# Editing a minibinder against a RelE/ParE family toxin

The target was a type II toxin-antitoxin system RelE/ParE family toxin.

Target sequence: MKFQLVFSEESLAQLTALDNNTAKRIMDRLDRAASNPPHFFERLAGREESKLRIGDYRVVVRALSGEKKIFVMSLGHRKNIYKKLK

Starting binder: MTRRDYEKIDFHIELALFVLERGKTRTMRRALKRILRRKIERAERLARTESDREAVEAFRRASEAVLAEMDRALA

Predicted starting complex, target first:
């Protein structure tokens, strides 16, 4: 069972702005998470969003289990990522 | 164009292929088109040599091919 990955325009732009190796690590981790979503995602308290941790980086997603889609909303360094959610 | 610029072009193609393989939706197609267009335009502005321009043209054609394949999958 594999979820589709759907990237927002913002998240694609963020990937292209990262160092290529970092972006590739994030892409690889998202691909593995799409095959096993419950294992990789930690739900954000009091929110519909979940996160995926990759080193110092975080990816904010919404998992749409009924549609088998993971919507990638944003990503960035852990110091900055949660400020944007508010 | 610098070595880093060439590496970025290669990465953008890799990203486009990653997206094509993993999530073929009209939302993704629209987002990918917008991102690739911006990156192609930037590469065109950076190109100075004939080799640079050839690389940018190859990037443009690869981008168009990915989008066309996505269109076929969504048909």

All structures and binding changes here were computer predictions, not measurements.

## E to K at position 7, M to F at position 28

Binder E7 made a backbone hydrogen bond to target N20, while binder M28 lay against target V6, F7 and L12. The pair brought a large predicted loss of affinity. No reliable pose emerged, so neither edit could be blamed alone.

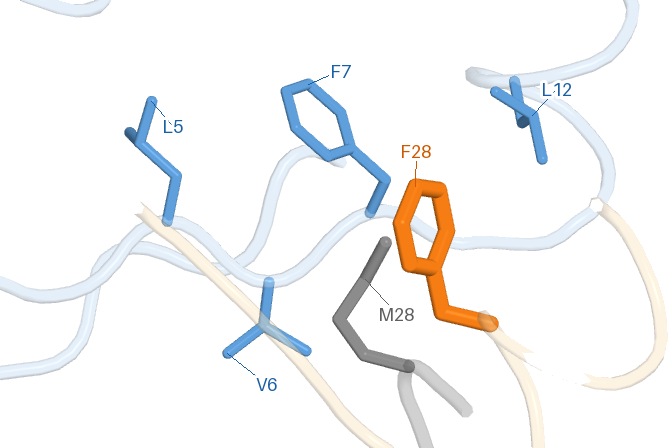
M to F at position 28 near target V6, F7 and L12, with the old side chain gray, the new one orange and target residues blue. The close-ups each come from a single predicted structure, whose polar contacts are dashed; the text counts only contacts that most of the models share.

## K to R at position 8

Binder K8 hydrogen-bonded to the target's T16 and L18 backbone and to N20, which it also leaned against. With arginine, recognition was predicted to deteriorate. The hydrogen bonds survived, but the packing against N20 went and nearby contacts shifted. The broader guanidinium group may have fitted less well.

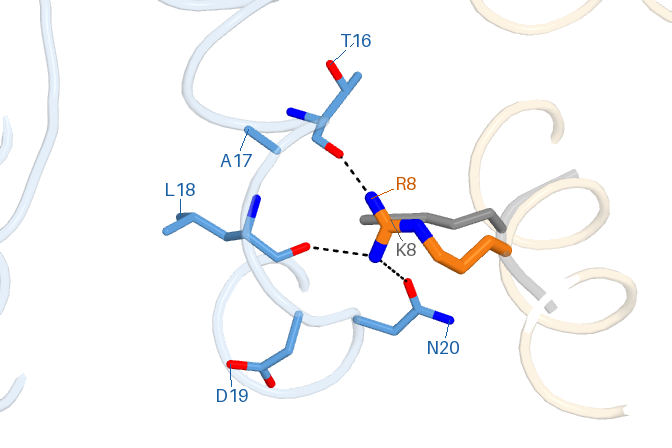
K to R at position 8, beside target T16, L18 and N20.

## M to W at position 28, A to W at position 31

Binder M28 touched target V6, F7 and L12, and binder A31 touched target E9. The combination was computed to be strongly unfavorable. It gave no dependable complex, perhaps because two indole rings crowded this face of the second helix.

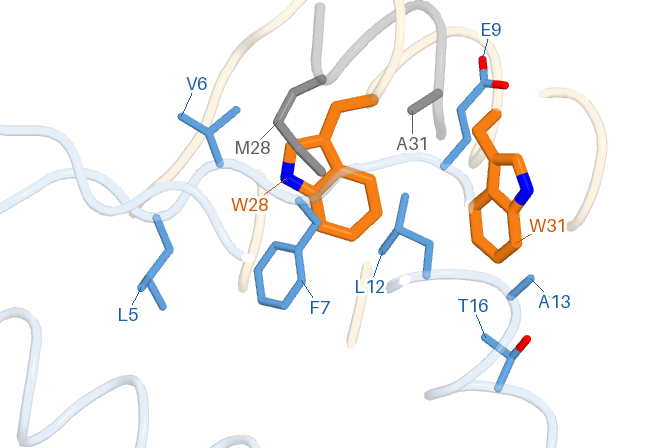
M to W at position 28 and A to W at position 31, near target F7, E9 and L12.

## F to W at position 11

Binder F11 nestled among target N20, A23, K24 and M27. The predicted outcome was a large loss of affinity. Tryptophan reached the same residues, but binder K8 lost its hydrogen bond to target T16, and binder E14 and L15 lost packing. The larger ring probably displaced its neighbors.

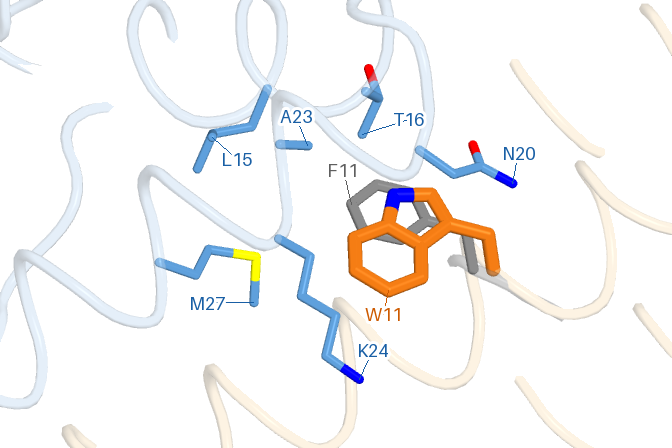
F to W at position 11, among target N20, A23, K24 and M27.

## R to D at position 38

Binder R38 formed a salt bridge with target E9. After this charge reversal, modelled recognition continued essentially unaltered, and the starting design remained the running best. D38 had no lasting target contact. The bridge may have been dispensable because binder R34 also paired with E9.

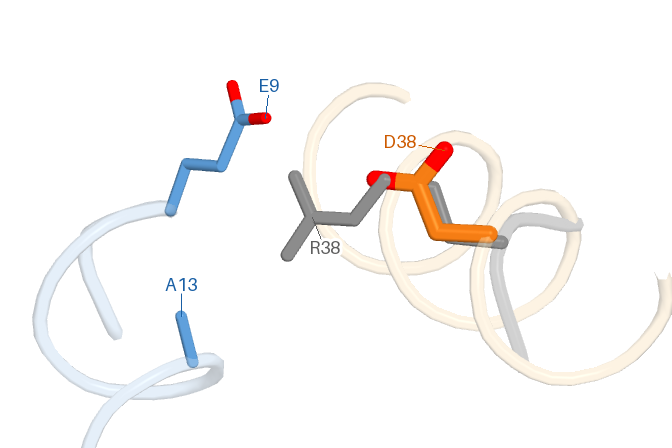
R to D at position 38, near target E9 and A13.

## R to D at position 22, L to F at position 32

Binder R22 lay against target L5, shared a backbone hydrogen bond with it and salt-bridged to target D31, though it sat near the like charge of target K2. Binder L32 only grazed target L12. Together the edits were predicted to be highly unfavorable, and the pose became uncertain. Aspartate facing D31 could have replaced attraction with repulsion, but the phenylalanine may also have contributed.

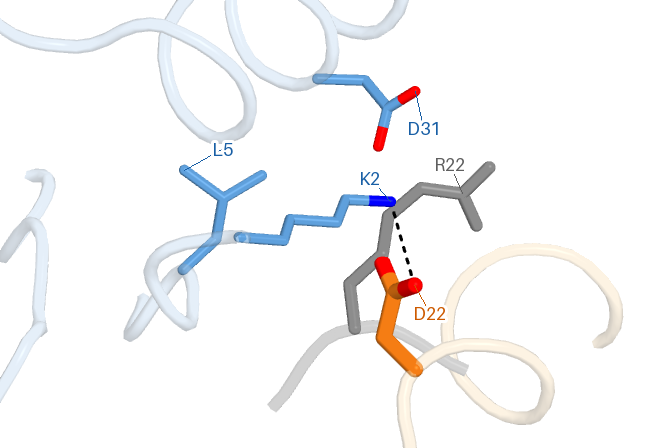
R to D at position 22, near target K2, L5 and D31.

## F to Y at position 11

This candidate added a hydroxyl to binder F11, the ring lying against target N20, A23, K24 and M27. Predicted affinity fell steeply, and no credible pose was found. Taken with the tryptophan result, this suggested a snug site with little room beyond a phenyl ring.

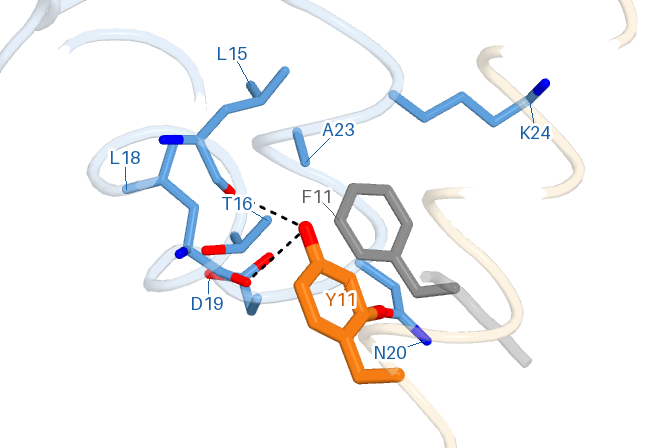
F to Y at position 11, near target N20, A23 and K24.

## K to T at position 8, R to N at position 34

Binder K8 hydrogen-bonded to target T16, L18 and N20, and binder R34 rested on target E9 in a salt bridge. Recognition was expected to deteriorate sharply. The binder could not be placed with confidence. Both replacements were shorter and uncharged, so either might have fallen short of its partners.

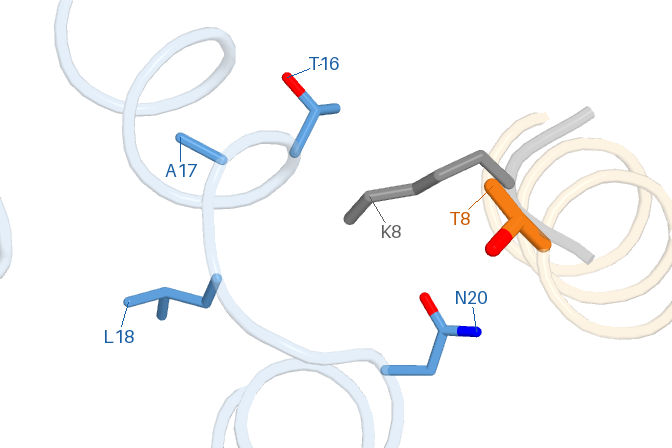
K to T at position 8, near target T16, L18 and N20.

## I to F at position 35, K to E at position 39

Binder I35 touched target E9, L12 and A13, while binder K39 contacted and hydrogen-bonded to target T16. The pair was favorable in the prediction, and this candidate became the running best.

F35 covered target L12, A13 and T16, whereas E39 made no persistent contact. Binder F11 also reached target T16, and binder K24 gained a backbone hydrogen bond to target Q4, although binder R34 lost its salt bridge. A flat ring plausibly suited this largely nonpolar stretch of target helix, but the two edits were not tested separately.

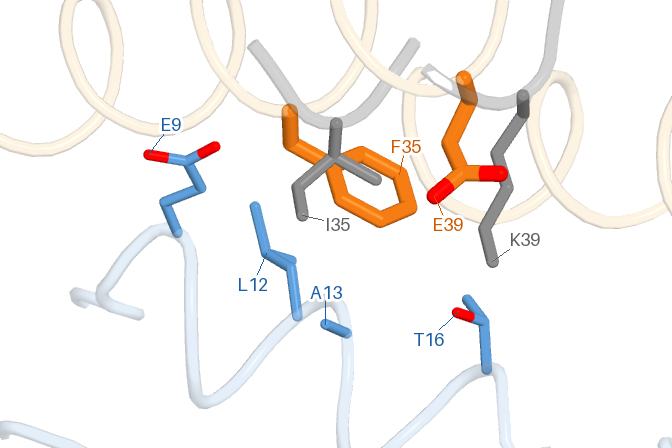
I to F at position 35 and K to E at position 39, along target L12, A13 and T16.

## H to Y at position 12, F to I at position 35

In the new running best, binder H12 touched target T16, and binder F35 spanned target L12, A13 and T16. The computed result was a large loss of affinity. Y12 still met T16, but the restored isoleucine reached only L12, and binder F11 lost its contact with T16. Reduced coverage of the target helix was a likely cause, though the tyrosine could have mattered too.

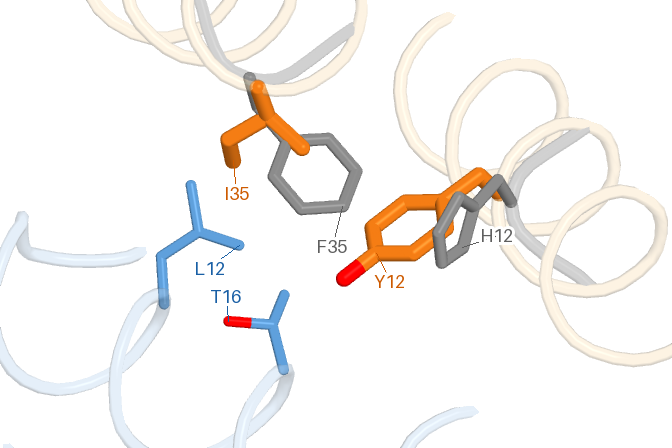
F to I at position 35 and H to Y at position 12, near target L12 and T16, with the old binder laid onto the new pose.

## E to D at position 14, F to R at position 35

Binder E14 salt-bridged to target K24, and binder F35 lay across target L12, A13 and T16. With both edits, modelled recognition worsened greatly, leaving no trustworthy pose. A shorter acid might have missed K24, and arginine would have put a charge on a mostly nonpolar patch.

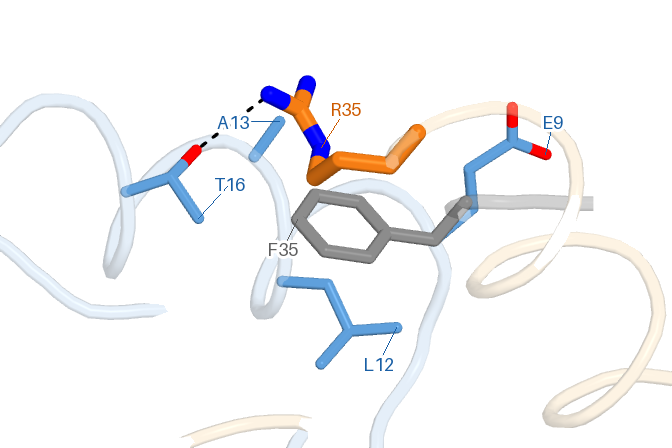
F to R at position 35, near target L12, A13 and T16.

## E to R at position 7, G to F at position 23

Binder E7 now just brushed target N20, and binder G23, in the loop between the helices, skimmed target Q4 and L5. The combination was predicted to be very unfavorable, with no well-defined complex. Such light contacts did not explain this, although glycine often permits turns that other residues strain to adopt.

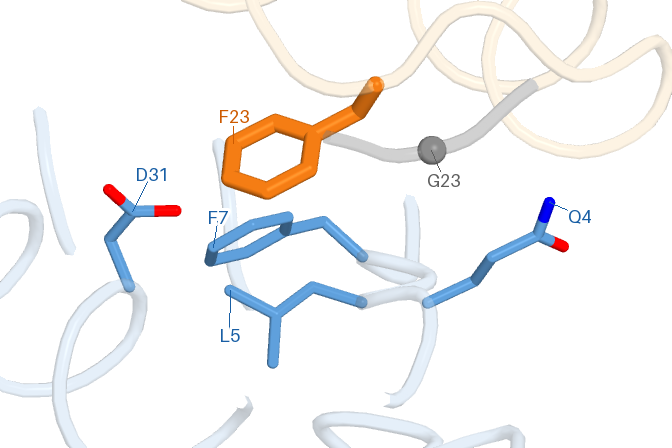
G to F at position 23, near target Q4 and L5.

## R to W at position 38

Binder R38 leaned on target E9 and formed a salt bridge with it. Predicted affinity dropped heavily. W38 found no stable partner, and the binder lost contacts with target Q4 and S8, although binder R34 regained its bridge to E9. Since aspartate had been tolerated in the starting design, the ring's bulk or the changed background seemed a likelier cause than lost charge alone.

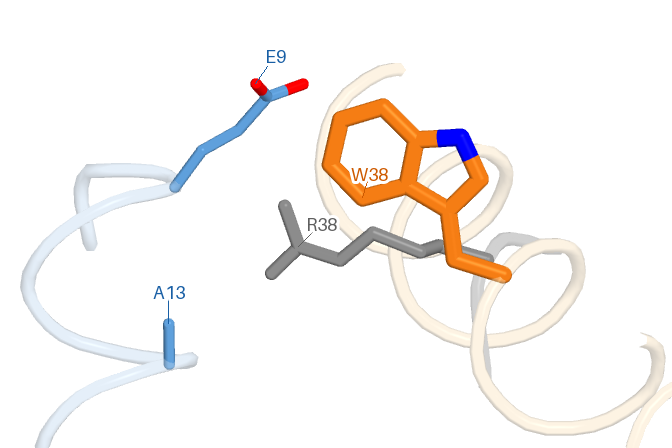
R to W at position 38, near target E9 and A13.

## F to W at position 18

Binder F18 sat against target L5, F7, M27 and D31. Recognition was predicted to improve, so this edit was carried into the running best. W18 kept the three hydrophobic partners but not D31. The larger ring may have filled this greasy patch better, though no new contact accounted for the gain.

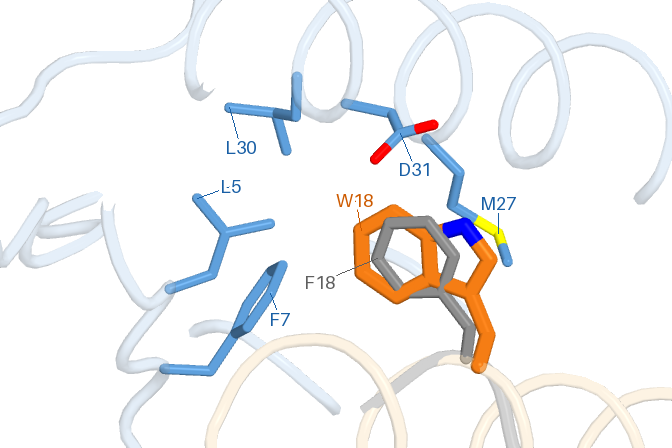
F to W at position 18, among target L5, F7, M27 and D31.

## M to Q at position 28, R to K at position 38

Binder M28 touched target V6, F7 and L12, and binder R38 salt-bridged to target E9. The pair was computed to be favorable, and both edits joined the running best.

Q28 gave up L12 but stayed against V6 and F7 and added a hydrogen bond to the F7 backbone. K38 preserved the salt bridge, and binder W18, V19 and A31 picked up contacts with target D31, F7 and E9, respectively. An amide satisfying a strand's exposed backbone was a plausible benefit, but its effect could not be separated from the lysine's.

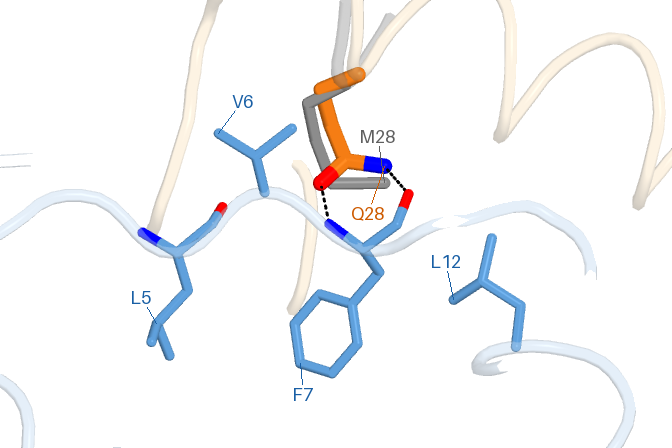
M to Q at position 28, beside target V6, F7 and L12.

## T to I at position 27

Binder T27 rested against target V6. The prediction showed no real change in affinity, and threonine stayed. I27 kept V6 and also reached target F71, so that extra hydrophobic contact apparently added little.

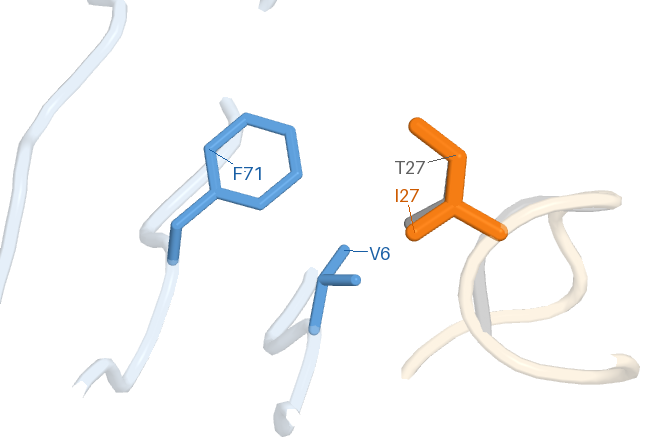
T to I at position 27, beside target V6 and F71.

## The final design

The best design overall carried five edits: F to W at position 18, M to Q at position 28, I to F at position 35, R to K at position 38 and K to E at position 39. It had a confidently modelled interface and was predicted to bind far better than the start.

Final binder: MTRRDYEKIDFHIELALWVLERGKTRTQRRALKRFLRKEIERAERLARTESDREAVEAFRRASEAVLAEMDRALA

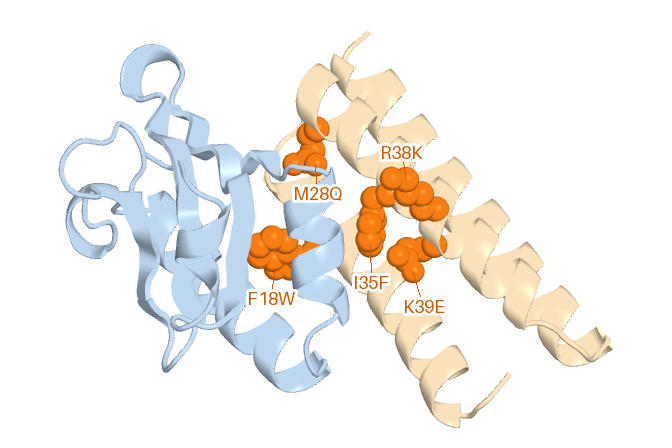
The whole final complex, with the target pale blue, the binder pale orange and side chains that differ from the start as orange spheres.

## What this target wants from a binder

The predictions favored aromatic rings sized to each site: binder F11 against target A23, K24 and M27, and binder W18 against target L5, F7 and M27. Binder F35 over target L12, A13 and T16 also looked valuable, though it was only tested in paired edits. Binder L15 and V19 completed the hydrophobic face.

Among polar residues, the predictions preferred lysine to arginine at binder position 8, beside the target's T16 and L18 backbone. The best design also paired binder E14 with target K24, binder R22 with target L5 and D31, and binder Q28 with the target F7 backbone, although none was tested alone. Binder K38 bridged to target E9, but that pairing had been optional in the starting design.

The clearest things to avoid were tyrosine or tryptophan at binder position 11 and tryptophan at 38. Paired edits also argued, less firmly, against aromatics at 23, 28 and 31, an acid at 22 and arginine at 35.